We start with a minibinder of 66 residues that lays two helices against its target, an SGNH/GDSL hydrolase family protein from Nocardioides. Every structure and binding effect described here is computed, and none has been measured.

The target's sequence: MISHRRPRPLTTALLTAALAAASLAGCSDSDSEADAGDLASQAPTPTSTPSLPVEREERTQVDSYVALGDSFTAAPLITTPQAGNGCLRSTRNYPTLVAEALDAHLEDRSCSGAETGDLTGPQRTFAGTVPAQLGALEADTDLVTMGIGGNDFTIFGTLVRCVELGAEDPDGAPCTTAYGEDGVAALERQVARIGDRLASAIAEVRDRAPDAEVVVVGYPRVIPPAASCPELLPLASGDRALLAGLNRRLADVERRVAGEAEVAYVDLYAASKGHDICSDEPWVNGRSTVPGIGLAYHPLADGQQAAAQLVLDALEQD

The starting binder: DDELEEAFYRLIDVYMQYKKMADTKEQKAILDEILDRIQSFIKNRDKVTAEDPDELAEEIKEKMKK

Modelled complex:
Amino acid sequence: MISHRRPRPLTTALLTAALAAASLAGCSDSDSEADAGDLASQAPTPTSTPSLPVEREERTQVDSYVALGDSFTAAPLITTPQAGNGCLRSTRNYPTLVAEALDAHLEDRSCSGAETGDLTGPQRTFAGTVPAQLGALEADTDLVTMGIGGNDFTIFGTLVRCVELGAEDPDGAPCTTAYGEDGVAALERQVARIGDRLASAIAEVRDRAPDAEVVVVGYPRVIPPAASCPELLPLASGDRALLAGLNRRLADVERRVAGEAEVAYVDLYAASKGHDICSDEPWVNGRSTVPGIGLAYHPLADGQQAAAQLVLDALEQD
Amino acid sequence: DDELEEAFYRLIDVYMQYKKMADTKEQKAILDEILDRIQSFIKNRDKVTAEDPDELAEEIKEKMKK
Repeated sequence: MISHRRPRPLTTALLTAALAAASLAGCSDSDSEADAGDLASQAPTPTSTPSLPVEREERTQVDSYVALGDSFTAAPLITTPQAGNGCLRSTRNYPTLVAEALDAHLEDRSCSGAETGDLTGPQRTFAGTVPAQLGALEADTDLVTMGIGGNDFTIFGTLVRCVELGAEDPDGAPCTTAYGEDGVAALERQVARIGDRLASAIAEVRDRAPDAEVVVVGYPRVIPPAASCPELLPLASGDRALLAGLNRRLADVERRVAGEAEVAYVDLYAASKGHDICSDEPWVNGRSTVPGIGLAYHPLADGQQAAAQLVLDALEQD
Repeated sequence: DDELEEAFYRLIDVYMQYKKMADTKEQKAILDEILDRIQSFIKNRDKVTAEDPDELAEEIKEKMKK
């Protein structure tokens, strides 16, 4: 057992959070500096605020961190990519942010386009072949994050297919019609099979790194449940339900599998409510690839920051 | 060169989109052949004989239509 674990992080945090929420935000009038203010009004001198170290001794000590995943972990193009980076791993993706916060040594093996099979076998990229991601695990690895499965059976490709089909029929449901009831049922069965593959992947990780904390990071909301933003997400109006349903179903399956395996789960789908492609503060990019901001239909920097914080939160709860 | 680099990112965008859609053995084989050409482009990008990334992106779109 991991006996290196301290007693539960507790819990105390729960109490604190509840009280703070009761602040009379109504007064978040612009000059919150006034009354709440005692802080703000007195802060006339914080121009040269000394920086105090934060106590972090209750955190699980993580020296060695391996990140596994696909493009929702690699976060392609949220930073300018370096030449020869066939996985399009950003220098500001969530594994990098987590490793910085933990002062841990990171082996980031996430790779854009990865499927679960690429955990155990090599993956061809446009800049060469990379080795199987699980090869980075060692018996003394302390933390493993894993966000993968959406490329299996081309489940993520359903979005691109539906965008293409919707171009000629924006008010209909051409993608849903092309799949038909049997095709939609097949997609749902394929999502269930991703769950089986994720369960096997978790077992492989535990076999190779038996003392590691394992955190499965789920997929965020991509498709708005009802909103329409054709400039960013040009779906036919009748096809939104298919895609939003697959988005939710994949997240649900991965959450359930992580729970059954008794590993930590970052429920990014739940946490990203209000951050889909069409929202005012999106965590996932729309149709236009912009180097330095993000690849089309892939994570944005704000979403990676949120994912990193949720991973850190999950480590404190254990 | 900024123009070449931008064309390369357009090619990567197109490749990644169509890779997500490929679900048949034939479609995957087409993308594998194109991947070989992308890798060759990277090796030869400073040479006169390097392929034009925008033309290759259009070729991906044409070959992957159903």

On the binder's first helix, Tyr9 rests against the target's Leu77, Pro81 and Pro291, and Asp13 hydrogen-bonds to the target's Thr289. Further along, the binder's Tyr18, Lys20 and Met21 meet a target helix bearing Phe156, Gly157, Val160, Arg161 and Glu164. The binder's Phe8, Ile12, Leu35, Ile38, Gln39 and Ile42 gather around Phe126, on a target loop. Salt bridges join binder Asp23 to target Arg161, and binder Asp32 and Asp36 to target Arg124.

Our first mutant has alanine in place of the binder's Lys20, and predicted binding is much stronger. Both side chains lie against the target's Phe156. A plausible reading is that a methyl group suits this aromatic neighbour without the cost of confining a charged lysine, and alanine also favors a helix. This mutant becomes the incumbent, the best design so far, on which we build.

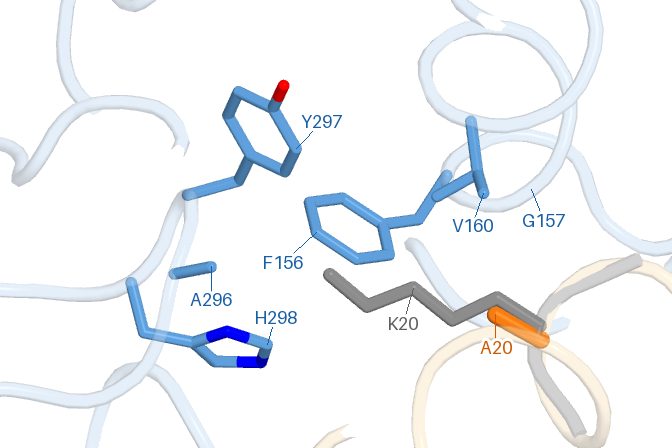
Alanine (orange, the new side chain) in place of Lys20 (gray, the old), with target residues in blue, including Phe156, Gly157 and Val160. Only one of the repeated predictions is pictured each time, with dashes for its possible hydrogen bonds; a bond that most other predictions lack is treated as absent in the text.

Now take glutamine in place of Ala20. The replacement is predicted to be neutral. Where alanine sits against the target's Phe156, glutamine only grazes it, along with the target's Asn151, Thr154, Gly157, Val160 and His298. Apparently a longer, flexible, uncharged side chain can be accommodated, though it adds nothing. Alanine stays.

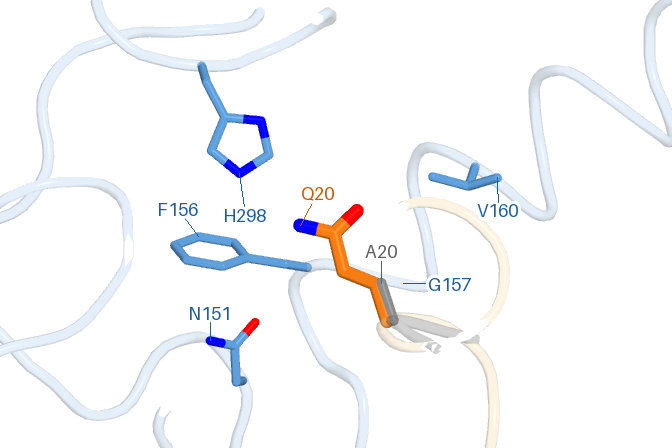
Glutamine in place of Ala20, near the target's Asn151, Phe156 and His298.

The next mutant combines methionine in place of Glu6 with glutamine in place of Lys66, and it outperforms the incumbent in silico. Glu6 has no lasting contact with the target, whereas methionine reaches the target's Pro291, a good nonpolar partner. Binder position 66 has no stable contact either way. That points to the methionine, although neither replacement is tested alone. Both are carried forward.

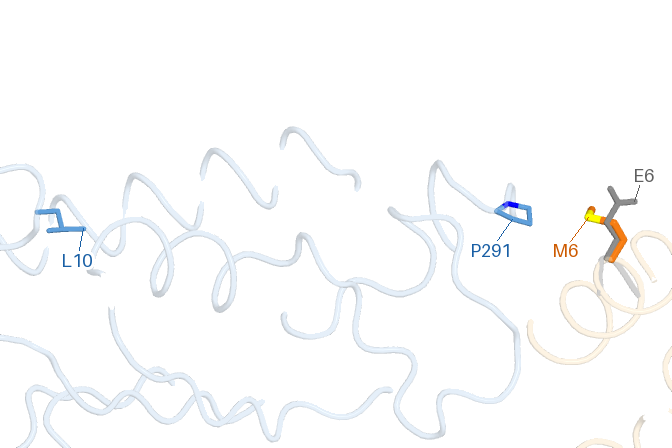
Methionine in place of Glu6, with the target's Leu10 and Pro291.

With methionine in place of Ile12, predicted binding is weaker. Isoleucine leans on the target's Phe126; methionine keeps that contact and adds the target's Leu88, but the binder shifts its position. Perhaps the stiffer, branched isoleucine seats the ring better. We keep it.

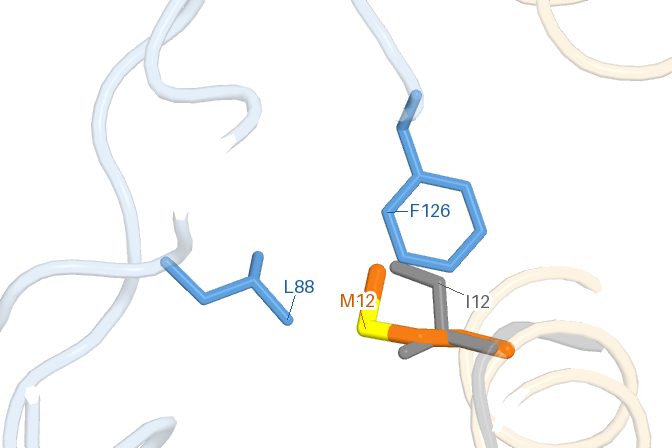
Methionine in place of Ile12, beside the target's Leu88 and Phe126.

On the second helix, valine in place of Ile42 together with alanine in place of Lys43 is predicted to be harmless. The shorter valine only brushes the target's Phe126, which isoleucine rests against, and binder position 43 has no steady partner before or after. This edge of the cluster seems forgiving, but with nothing gained, the incumbent stands.

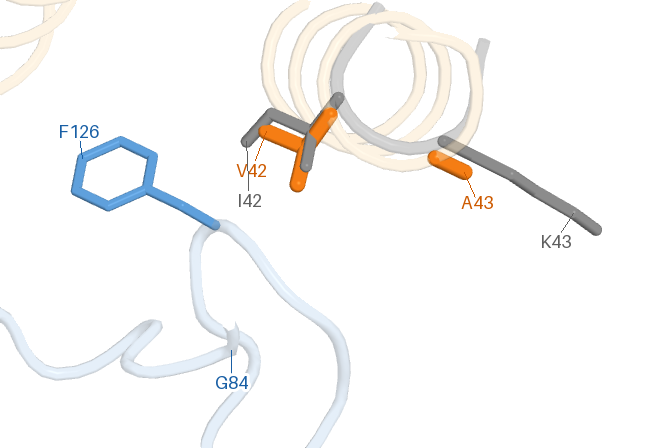
Valine in place of Ile42 and alanine in place of Lys43, with the target's Gly84 and Phe126.

What about methionine in place of Ile12 with lysine in place of Gln17? The pair is predicted to be neutral. Methionine touches the target's Leu77 and Leu88 as well as Phe126. Lysine retains glutamine's contact with the target's Val160 and adds a hydrogen bond to the backbone of the target's Arg287. That bond may offset the methionine's cost. Neither replacement is adopted.

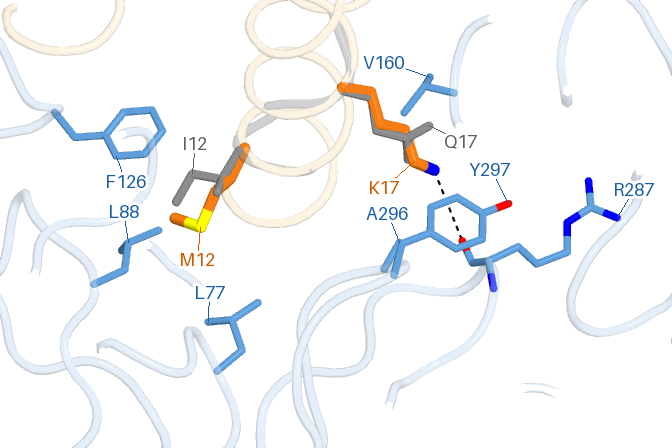
Lysine in place of Gln17 and methionine in place of Ile12, among the target's Leu88, Phe126, Val160 and Arg287.

Pair methionine in place of Ile12 with aspartate in place of Glu33, and the mutant underperforms in silico. Methionine again reaches beyond the target's Phe126 to its Leu77 and Leu88, while neither acid at binder position 33 engages the target steadily. The result resembles that of methionine alone, suggesting that more contacts need not mean a better fit.

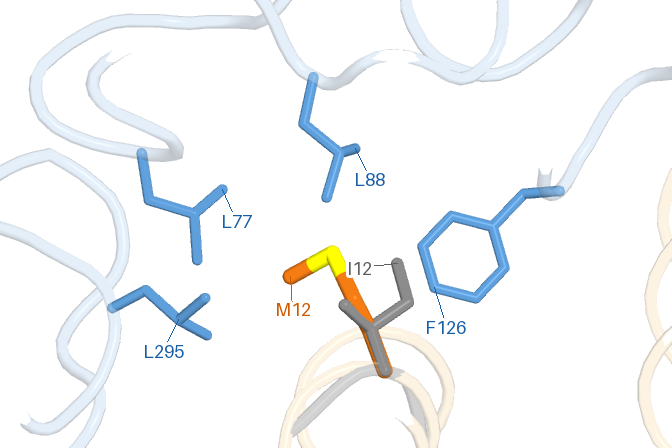
Methionine in place of Ile12, with the old binder laid onto the new pose, near the target's Leu77, Leu88 and Phe126.

Arginine in place of Glu5, along with valine in place of Ile42, leaves predicted binding about the same. Binder position 5 finds no regular partner with either charge. Valine trades isoleucine's firm contact for a glancing one with the target's Phe126 and Ala127, again at no evident cost. The incumbent is unchanged.

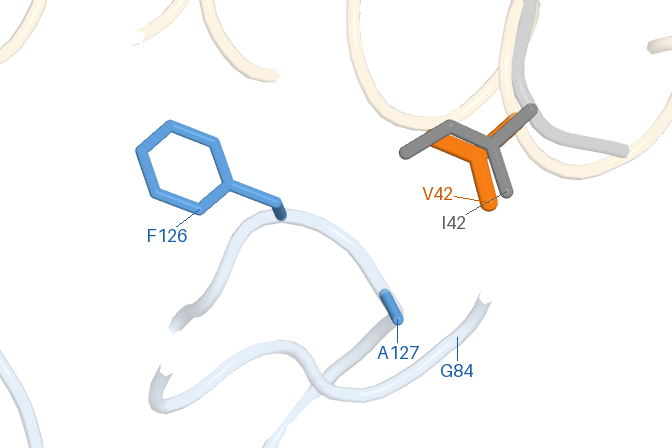
Valine in place of Ile42, with the target's Gly84, Phe126 and Ala127.

Here is lysine in place of Gln17 by itself, and it is predicted to be neutral. Like glutamine, it lies against the target's Val160, and it also reaches the target's Tyr297 and bonds to the backbone of its Arg287. The new bond may merely repay the cost of pinning down a flexible, well-hydrated side chain. Glutamine remains.

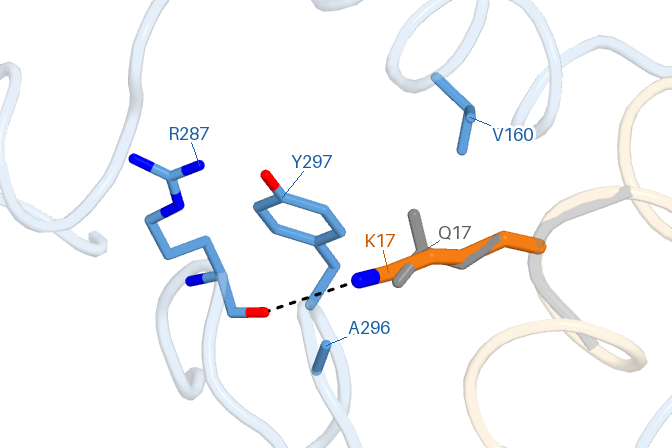
Lysine in place of Gln17, with the target's Val160, Arg287 and Tyr297.

Arginine in place of Ile38 is predicted to impair binding. Both residues contact the target's Phe126, and arginine also hydrogen-bonds to its backbone. Elsewhere, binder Asp32 settles against target Arg124, but binder Ile42 loses its hold on Phe126. A long, charged side chain probably disturbs this nonpolar cluster more than a hydrogen bond can make up for.

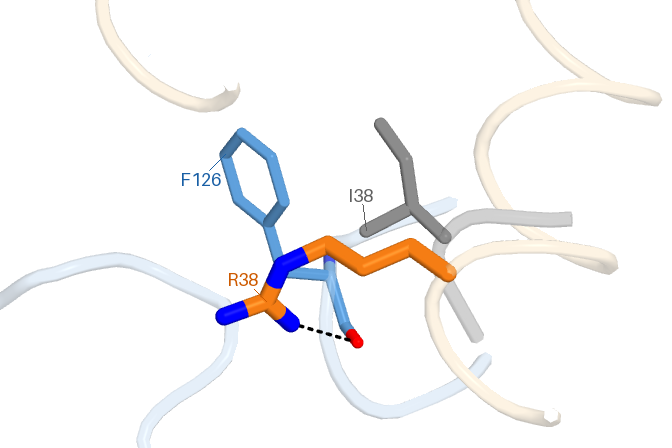
Arginine in place of Ile38, next to the target's Phe126.

Next come threonine in place of Ala20 and valine in place of Gln39, which together are predicted to be severely deleterious. Threonine still touches the target's Phe156, and valine its Phe126, but valine cannot make glutamine's hydrogen bond to the backbone of the target's Thr125. Both newcomers also branch close to the backbone, which helices tend to dislike. We cannot tell how the loss divides between them.

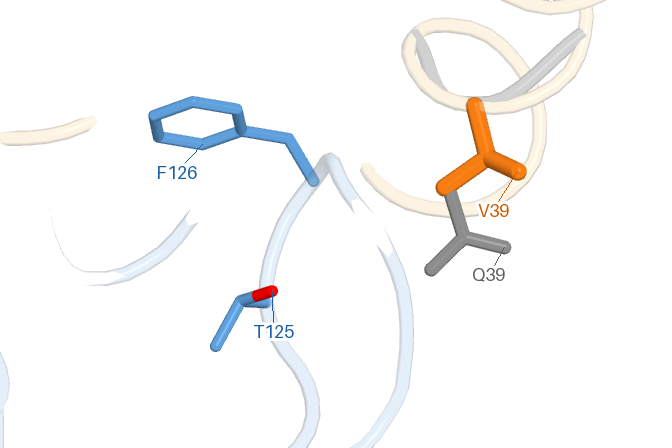
Valine in place of Gln39, with the old binder laid onto the new pose, beside the target's Thr125 and Phe126.

Put isoleucine in place of Met21, and predicted binding is weaker than the incumbent's. Methionine spans the target's Gly157, Val160, Arg161 and Glu164. Isoleucine keeps most of this, including the hydrogen bond from its backbone to Arg161, but no longer reaches Glu164, and the binder's Tyr18 loses its hydrogen bond to that same glutamate. Methionine's length appears to matter along this helix.

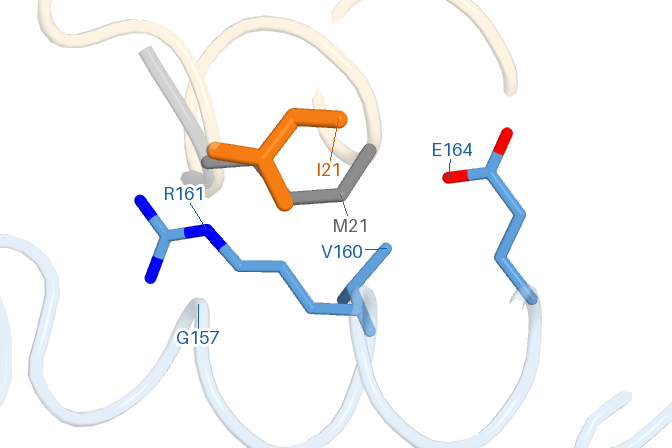
Isoleucine in place of Met21, with the target's Gly157, Val160, Arg161 and Glu164.

A mutant with lysine in place of Gln17 and arginine in place of Glu26 matches the incumbent in silico. Lysine again keeps the target's Val160 and adds its Tyr297 and the bond to its Arg287 backbone. Binder position 26 has no persistent contact in either form, and binder Ile42 slips away from target Phe126. These changes seem either minor or offsetting, and we keep neither replacement.

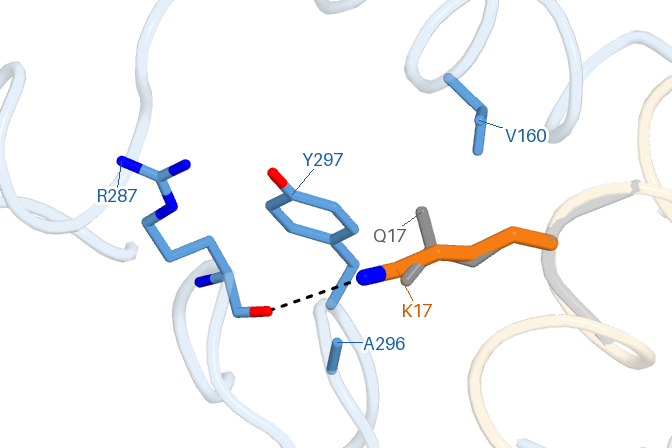
Lysine in place of Gln17, shown with the target's Val160, Arg287, Ala296 and Tyr297.

Histidine in place of Ala20 is predicted to be very harmful. It gives up alanine's contact with the target's Phe156 for the target's Gly113, Glu115 and Asn151, with hydrogen bonds to Glu115, to the Gly113 backbone and, through its own backbone, to the target's Thr154. The binder moves. Its Asp13 gains contact with target Leu295, and its Gln39 bonds to the backbone of target Phe126, but its Met16, Met21 and Leu35 lose the target's Phe126, Glu164 and Arg124, respectively. The likely explanation is that a rigid ring cannot fit where flexible glutamine can.

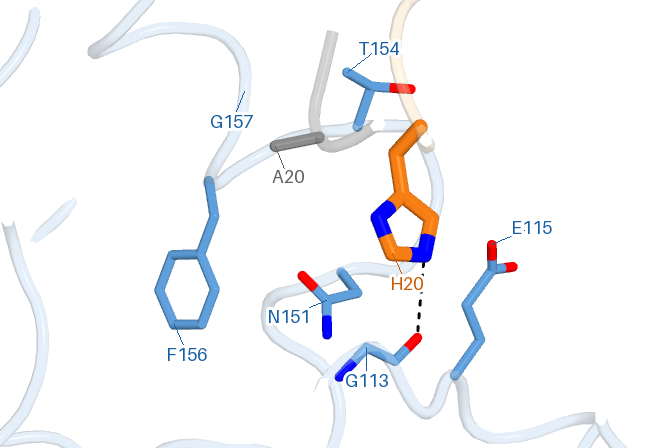
Histidine in place of Ala20, among the target's Gly113, Glu115, Asn151, Thr154 and Phe156.

With phenylalanine in place of Ile12 and tyrosine in place of Asp13, the mutant underperforms by a wide margin in silico. Phenylalanine keeps the target's Phe126 and adds its Leu88 and Leu295. Tyrosine lies against the target's Leu295 and Ala296, abandoning aspartate's hydrogen bond to target Thr289. Binder Leu11 picks up target Phe126, while binder Met16 loses target Phe126 and Leu295, and binder Leu35 loses target Thr125. Crowding by either ring, or the missing bond, could be responsible.

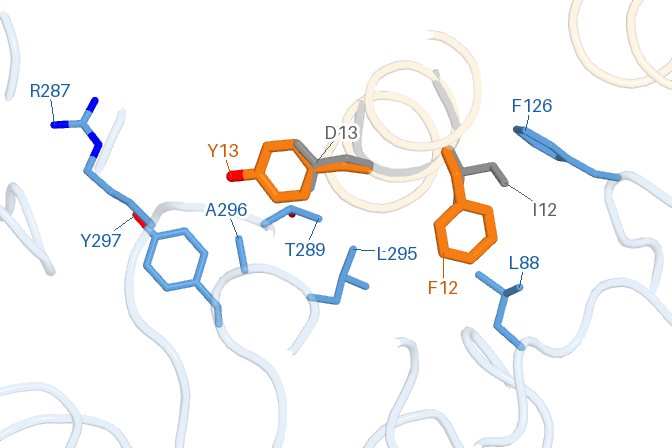
Tyrosine in place of Asp13 and phenylalanine in place of Ile12, with the old binder laid onto the new pose, near the target's Phe126, Thr289 and Leu295.

So the best design overall has alanine in place of Lys20, methionine in place of Glu6 and glutamine in place of Lys66. Its predicted binding is far stronger than the starting design's, and its interface is modelled with confidence.

Its sequence: DDELEMAFYRLIDVYMQYKAMADTKEQKAILDEILDRIQSFIKNRDKVTAEDPDELAEEIKEKMKQ

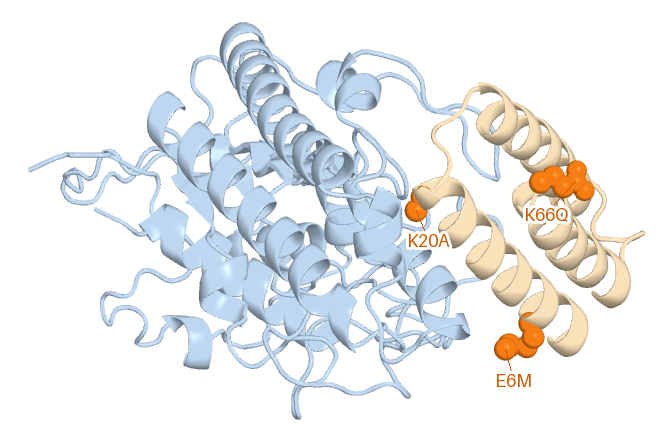
The whole final complex, with the target pale blue, the binder pale orange and the side chains that differ from the start as orange spheres.

What, then, does this target want? The predictions favor a largely nonpolar cradle for its Phe126, built from the binder's Ile12, Tyr15, Met16, Leu35, Ile38, Gln39 and Ile42, with isoleucine preferred at 12 and 38 and valine tolerated at 42. Against the target's helix, they favor alanine at binder position 20, where glutamine is also acceptable, and the reach of methionine at 21. Methionine at binder position 6, beside target Pro291, probably helps too.

They also favor keeping the hydrogen bonds from the binder's Asp13, Tyr18 and Gln39 to the target's Thr289, Glu164 and Thr125, though none is tested in isolation. The aspartates facing the target's arginines remain untested. What the predictions discourage in the binder is lysine or histidine at 20, arginine at 38, isoleucine at 21, paired aromatic rings at 12 and 13, and threonine at 20 combined with valine at 39.